# Mutating a nanobody against flagellar protein FliS

The starting design is a 124-residue nanobody that sits on a largely helical surface of FliS from Veillonellaceae, using all three CDRs and part of its framework. Every structure and outcome here is computed, and none is measured.

Target sequence: MTGQLQRNRSVSKDTERRKAMNTMYDAVMKMEQLLGVYERLIDDLAGYMKENGIDYTNDDSVHPAIMLYSEAGRIYSRLLRTRKMEDLLRMEGEYNLMNGMVNEMKAGAWANLSGEDVSRKVM

Starting nanobody: EVQLVESGGGLVQPGGSLRLSCAASGRTDNTLFMGWYRQAPGKGRELVAGILWGGGTTGYADSVKGRFTISRDNAKNTLYLQMNSLRPEDTAVYYCAFYVQLSVGNWDDSAWYWGQGTLVTVSS

Here is the predicted structure of the unmutated complex.
């Protein structure tokens, strides 16, 4: 009886250690995925700006592509530096928002720089 | 529904300063972009300064860099434009604008909201 109870406790400890390691592995893989999607987003923005003749060395410009490039870079650098696993869900949400804003910019919906392309609103 | 009210415009001499305010009310908690636009007589409306969601990234038109500063007070739900070293060519009606996503994650439910404008006149 005593040996069976100790073996059962040992199996339970090993199971808990395996669950903890799998949880950590999943978190590390998610972090690497987030870093990867941010890298691709930043590269896509740089490519978009090059294709459209936008000088993104002017890093305080109000141009939508430059602003999104700067914001994505800032988020990416924070993720690289801190690597906080408790932030994974928030960082995924931030990526989804950034990617959506890039799509809005490319569609012209957000880049209303002249004021003439705004959605119609009755004043 | 979002309402924006600008204030702080007026007559000022060249080299002077003004601070514009834009008080926001309504459903602004999912605001994606906030900006100051201006429209001079006989000209189109142009974006002069903007802040992205989250408040970390700001940008300026080349014509105002180093002279204008955009900022936000989250507690007051107010957007500001500090305008220094004003020039006659800065004379315009200034509008604040918010790009708001009314339903989180629903890009079809995004809309622009505009204030009524505040006049800035820079003249001797």
């Amino acid at each position: 009886m005593t040996g069976q109870l100790q073996r059962n406790r040992s199996v339970s400890k090993d199971t808990e250690r395996r669950k903890a390691m799998n949880t950590m592995y999943d978190a590390v893989m998610k972090m690497e995925q987030l870093l990867g999607v941010y890298e691709r987003l930043i590269d896509d923005l740089a490519g978009y700006m090059k294709e459209n003749g936008i000088d993104y060395t002017n890093d305080d410009s109000v141009h939508p592509a430059i602003m999104l490039y700067s914001e994505a870079g800032r988020i990416y650098s924070r993720l690289l530096r801190t690597r906080k696993m408790e932030d994974l869900l928030r960082m995924e949400g931030e990526y989804n928002l950034m990617n959506g804003m890039v799509n809005e910019m490319k569609a012209g919906a957000w880049a209303n720089l002249s004021g003439e392309d705004v959605s119609r609103k009755v004043m | 529904e979002v309402q924006l009210v600008e204030s702080g415009g007026g007559l000022v001499q060249p080299g002077g300063s003004l601070r514009l305010s834009c008080a926001a009310s309504g459903r602004t908690d999912n605001t994606l972009f906030m900006g100051w636009y201006r429209q001079a007589p006989g000209k189109g409306r142009e974006l002069v300064a903007g802040i992205l969601w989250g408040g970390g990234t700001t940008g300026y038109a080349d014509s105002v860099k180093g002279r204008f500063t955009i900022s936000r007070d989250n507690a007051k739900n107010t957007l500001y434009l500090q305008m220094n070293s004003l020039r006659p060519e800065d004379t315009a009606v200034y509008y604040c604008a918010f790009y708001v996503q009314l339903s989180v994650g629903n890009w079809d439910d995004s809309a622009w909201y505009w204030g009524q404008g505040t006049l800035v006149t820079v003249s001797s």

Numbering is sequential along each chain, with no antibody scheme. The binder's L32, F33, L52 and W107 cover a hydrophobic patch that includes the target's M67, L97, M101 and W110. Binder T57 hydrogen-bonds to target E71, while framework Y60 pairs backbones with target D60 and V62. Below, mutated residues always belong to the binder, and their contacts to the target.

## Step 1: G59Y and Y113H

G59 in CDR2 grazes the target's D60–V62 loop and M67; Y113 in CDR3 has no regular partner. Predicted affinity falls steeply, and the starting design stays. No reliable pose emerges, perhaps because tyrosine cannot fit where glycine does, though either mutation could be responsible.

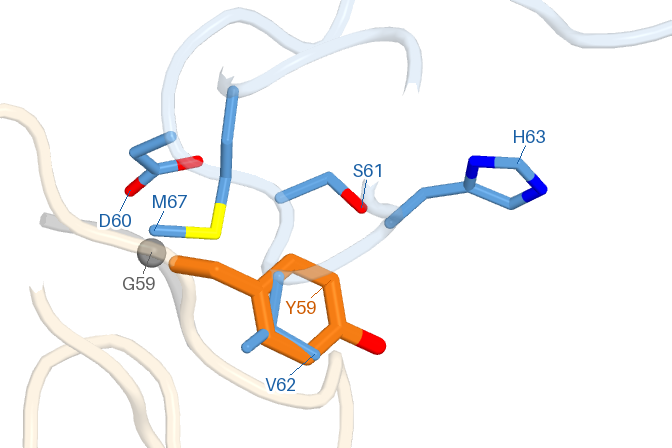
G59Y overlaid on the earlier pose near target D60, S61, V62 and M67, with the old side chain gray, the new orange and target residues blue. These views use one predicted model apiece and draw its polar contacts as dashes; a bond that most other predictions lack is treated as absent in the text.

## Step 2: N30G and G54T

Neither N30 in CDR1 nor G54 in CDR2 holds a lasting contact. The pair is predicted to favor binding and is carried forward. T54 now hydrogen-bonds to and rests against target E71, while G30 stays free. A hydroxyl suits that carboxylate and may explain the gain, but the mutations are not tested separately.

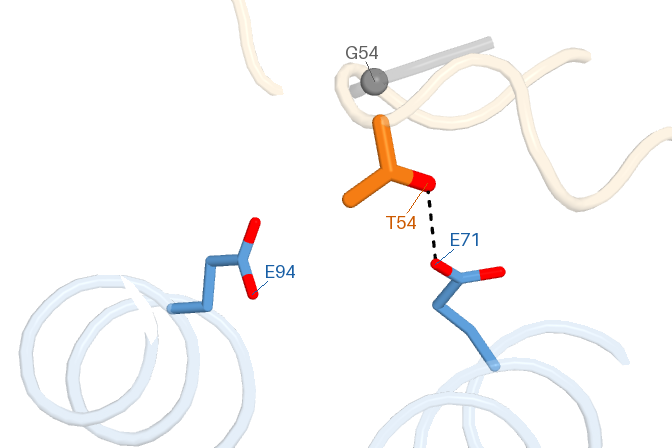
G54T with target E71 and E94.

## Step 3: T57R and S110T

T57 lies against target M67 and E71, bonding to E71 through both backbone and side chain; S110 in CDR3 is unengaged. The computed change in binding is a decrease, so both are dropped. R57 reaches the backbone of target D59 but forfeits the E71 bonds, and T110 skims V122. Binder W107 also loses target M101 and E104. Opposite charge alone seems a poor substitute for threonine's fit.

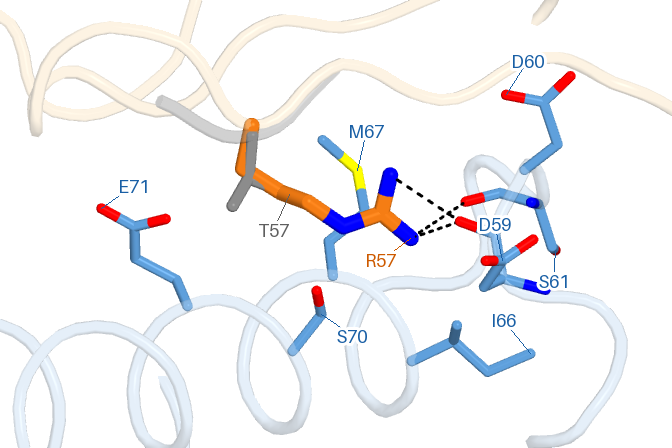
T57R with target D59, M67, S70 and E71.

## Step 4: T58N and Y113F

T58 brushes target D60 and M67, and Y113 now leans on V122. The modelled hold is neither firmer nor looser, and the running best stands. N58 keeps the same faint contacts and F113 leaves V122, suggesting that contact matters little.

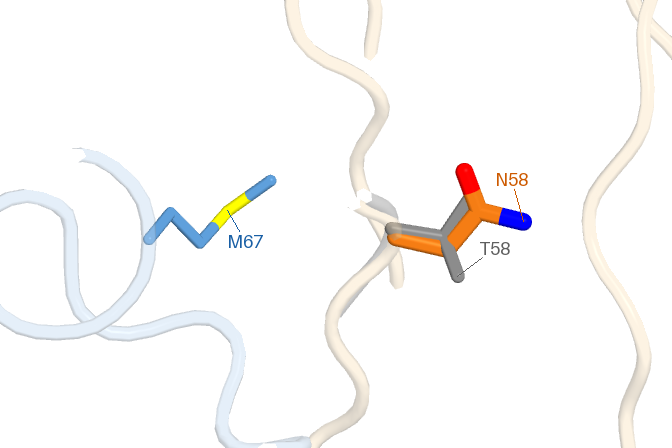
T58N beside target M67.

## Step 5: Y99E and A111L

In CDR3, Y99 rests on target M101 and hydrogen-bonds to E104; A111 has no settled contact. Predicted affinity turns out much lower, and the pair is discarded. There is no dependable pose to inspect, but glutamate would plausibly repel E104 while giving up the ring's packing.

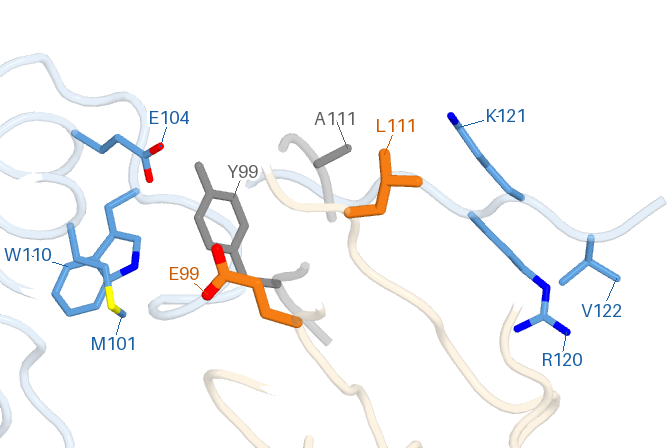
Y99E and A111L with target M101, E104, W110 and R120–V122.

## Step 6: I51G and T57D

I51 just reaches target M67, while T57 contacts M67 and bonds to E71. This form is predicted to perform far worse than the running best and is rejected. It cannot be placed reliably. Aspartate may repel E71, and glycine may loosen the base of CDR2.

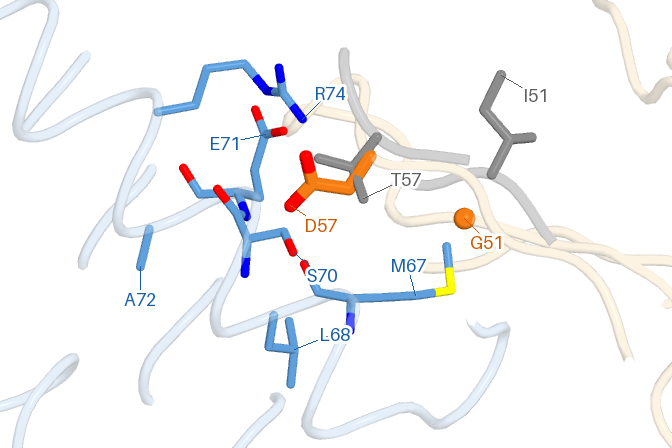
T57D and I51G overlaid on the earlier pose, near target M67, S70, E71 and R74.

## Step 7: I51F and Y99N

I51 grazes target M67, and Y99 engages M101 and E104. Computed affinity falls, so neither mutation is kept. F51 adds no contact, N99 loses both partners, and binder W53 leaves target L97 and M98. Asparagine is probably too short to do tyrosine's job.

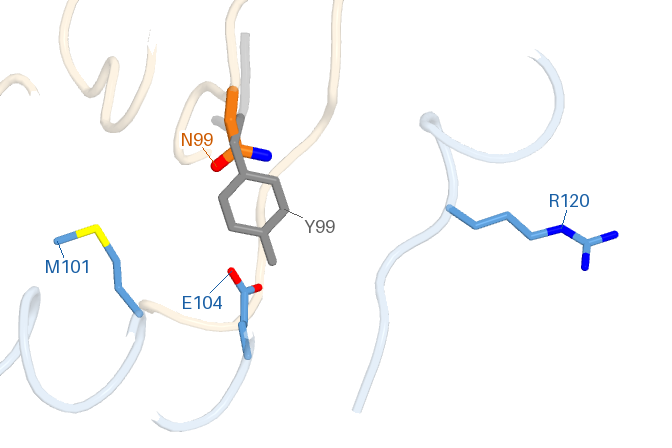
Y99N with target M101, E104 and R120.

## Step 8: G55A and Q101N

G55 in CDR2 has no persistent partner, and Q101 in CDR3 skims target L97. The mutations are predicted to be favorable and join the running best. The A55 backbone bonds to target E71 and R74, and N101 settles against L97. Binder L52 and T54 gain target M101 and I75 respectively, although binder W53 loses contacts. Alanine may steady the turn, but its share of the gain is unknown.

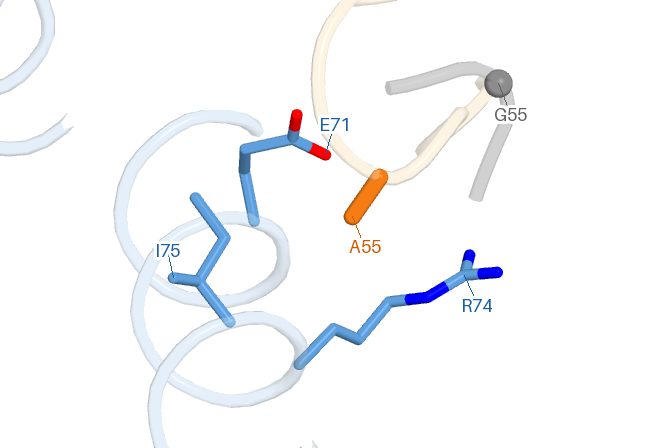
G55A with target E71, R74 and I75, the old binder overlaid on the new pose.

## Step 9: A55R and A111Y

A55 makes those backbone bonds to target E71 and R74; A111 brushes R120. Predicted binding shows a large decrease, and both are dropped. R55 forms a salt bridge with target E94 but loses the R74 bond and approaches R78 and R90, whose repulsion may outweigh the bridge. Y111 meets K121 and M123 and could also contribute.

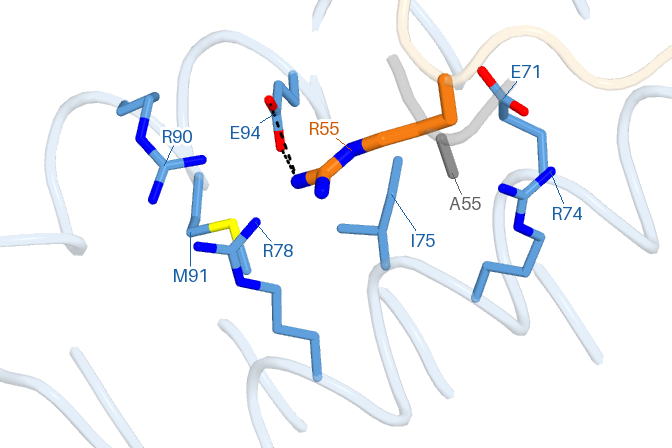
A55R among target E71, R74, R78, R90 and E94.

## Step 10: F33W and G56Y

F33 in CDR1 sits against target M67 and W110, while G56 lightly touches E71 and R74. The expected hold is about the same, so the running best stays. W33 adds target L113 and Y56 lies against R74, but binder L52 and T54 shed contacts. Gains and losses may cancel.

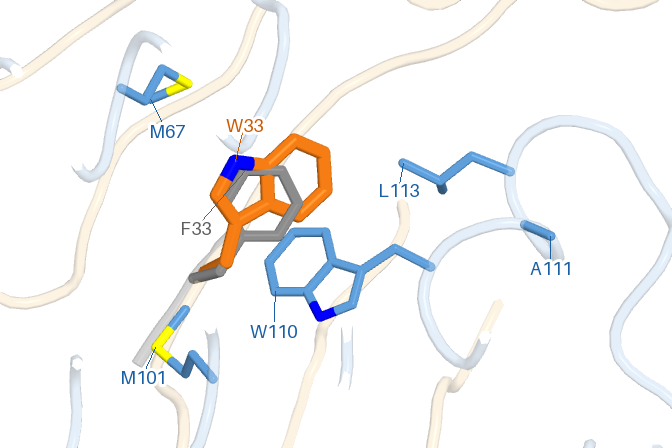
F33W with target M67, M101, W110 and L113.

## Step 11: F33I and S110G

F33 again covers target M67 and W110, and binder S110 is free. Modelled affinity turns out far lower, with no trustworthy pose, and the pair is discarded. Since tryptophan appears tolerated, position 33 may need an aromatic ring; glycine could also make CDR3 too mobile.

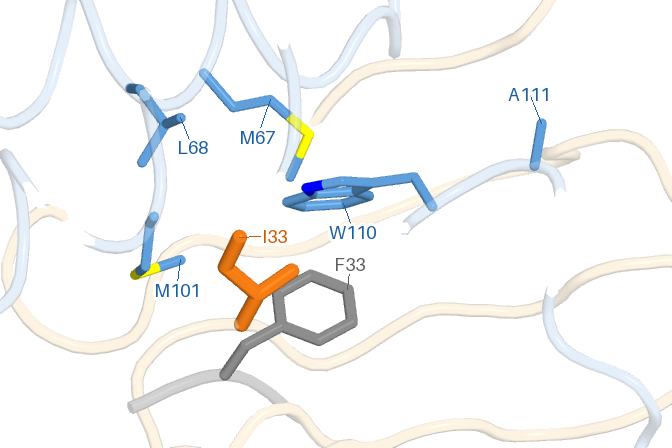
F33I with target M67, L68, M101 and W110.

## Step 12: L32F and S110L

L32 in CDR1 nestles against target L97 and M101; S110 still lacks a partner. This form performs worse in the prediction and is set aside. F32 keeps both contacts and L110 grazes L97 and R120, but binder L52 loses target M101. The larger ring may disturb neighboring packing.

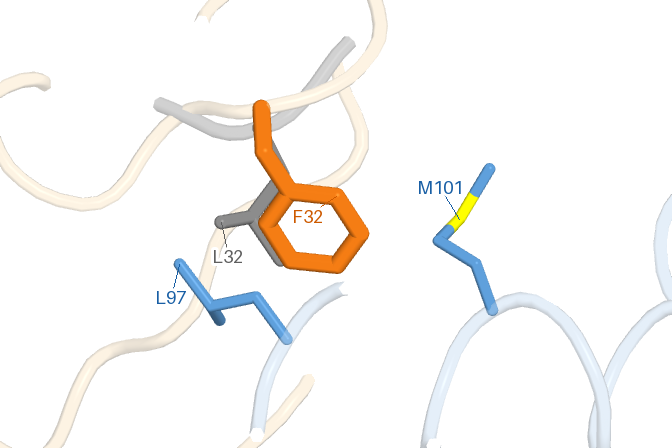
L32F with target L97 and M101.

## Step 13: L52I and Y99T

L52 in CDR2 contacts target M67, L68, E71 and M101, while Y99 now only brushes M101 and E104. Predicted affinity falls sharply, and neither is kept. I52 loses M101 and T99 disengages, although binder W107 gains a bond to target E104. Poorer coverage of M101 is a plausible cause.

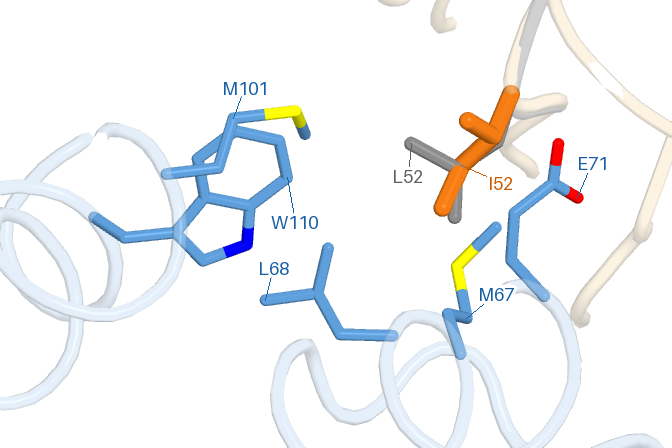
L52I with target M67, L68, E71 and M101.

## Step 14: A55D and Y99I

A55 bonds to target E71 and R74, and Y99 lies lightly on M101 and E104. The pair is computed to be strongly unfavorable and is rejected. No convincing pose results. Aspartate near E71 and loss of the tyrosine are both suspects.

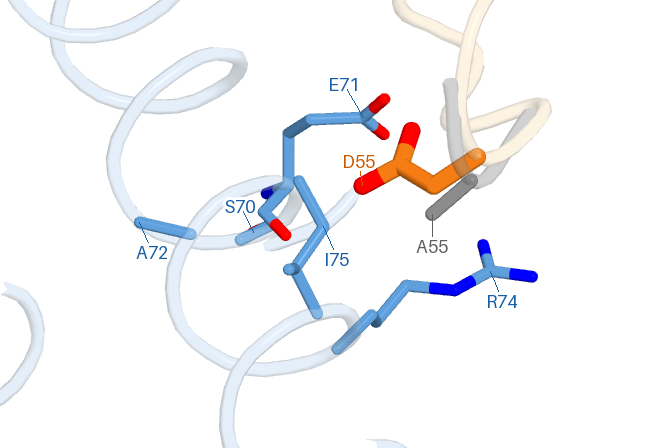
A55D overlaid on the earlier pose, near target E71, R74 and I75.

## Step 15: A55T and D109N

A55 holds target E71 and R74 through its backbone; D109 in CDR3 has no stable contact. The predicted change is a large decrease in binding, so the running best stands. T55 keeps both bonds, adds another to E71 and touches I75, while N109 remains unengaged. The contacts do not explain this loss.

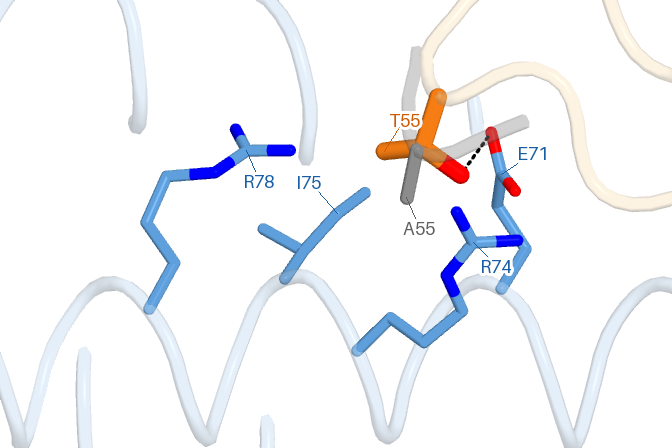
A55T with target E71, R74, I75 and R78.

## Step 16: L52M and S110N

L52 lies among target M67, L68, E71 and M101, and S110 makes no lasting contact. The modelled hold is firmer, and both mutations are carried forward. M52 keeps all those partners except L68, and N110 hydrogen-bonds to target E104. Flexible methionine may suit the patch, and the amide complements the carboxylate; either could supply the gain.

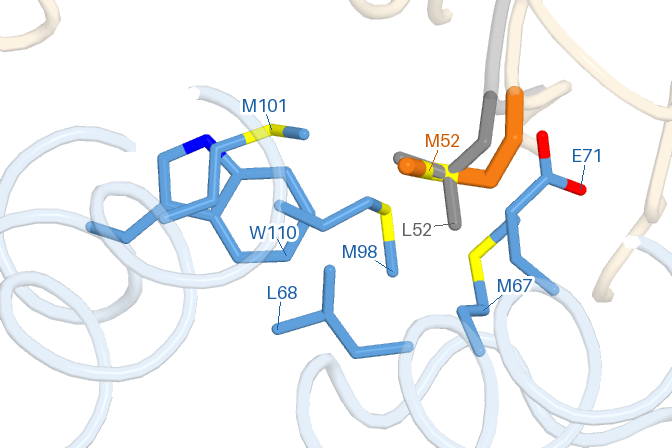
L52M with target M67, L68, E71 and M101.

## Step 17: M52H and T57Y

M52 touches target M67, E71 and M101, while T57 bonds to the side chain and backbone of E71. Predicted affinity turns out much lower, and the pair is dropped. The variant has no reliable placement. Histidine may be too polar for the patch, and tyrosine too large to reproduce threonine's bonds.

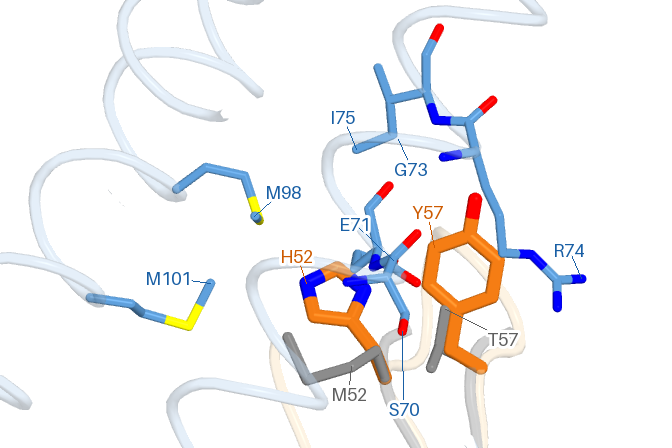
T57Y and M52H overlaid on the earlier pose, near target E71, R74, M98 and M101.

## What this target asks of a binder

The overall best is the design from step 16. It carries N30G, L52M, G54T, G55A, Q101N and S110N, and is predicted to bind far better than the start, with a confidently modelled interface.

Final nanobody: EVQLVESGGGLVQPGGSLRLSCAASGRTDGTLFMGWYRQAPGKGRELVAGIMWTAGTTGYADSVKGRFTISRDNAKNTLYLQMNSLRPEDTAVYYCAFYVNLSVGNWDDNAWYWGQGTLVTVSS

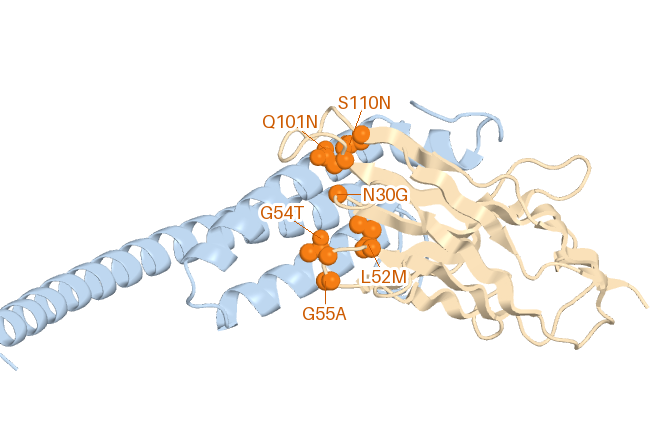
The final complex, target pale blue and binder pale orange, with side chains that differ from the start as orange spheres.

Because mutations come in pairs, preferences at single positions are inferences. The predictions favor hydrophobic cover over target M67, L97, M101 and W110: leucine at binder position 32, an aromatic at 33, methionine or leucine at 52 and tyrosine at 99. Binder W107 and W112 also line this patch, and framework Y60 and K65 hold the target's N58–V62 loop, though none of these is varied.

Around target E71 and R74, the predictions favor compact, neutral CDR2 residues: threonine at 54 and 57, and alanine at 55. In the favored CDR3, Y99 and N110 hydrogen-bond to target E104, and binder N101 rests on target L97.

They disfavor acids near target E71 or E104, anything larger than alanine at 55, and replacement of binder T57 or Y99. Extra contacts alone, even a salt bridge, do not ensure better predicted binding.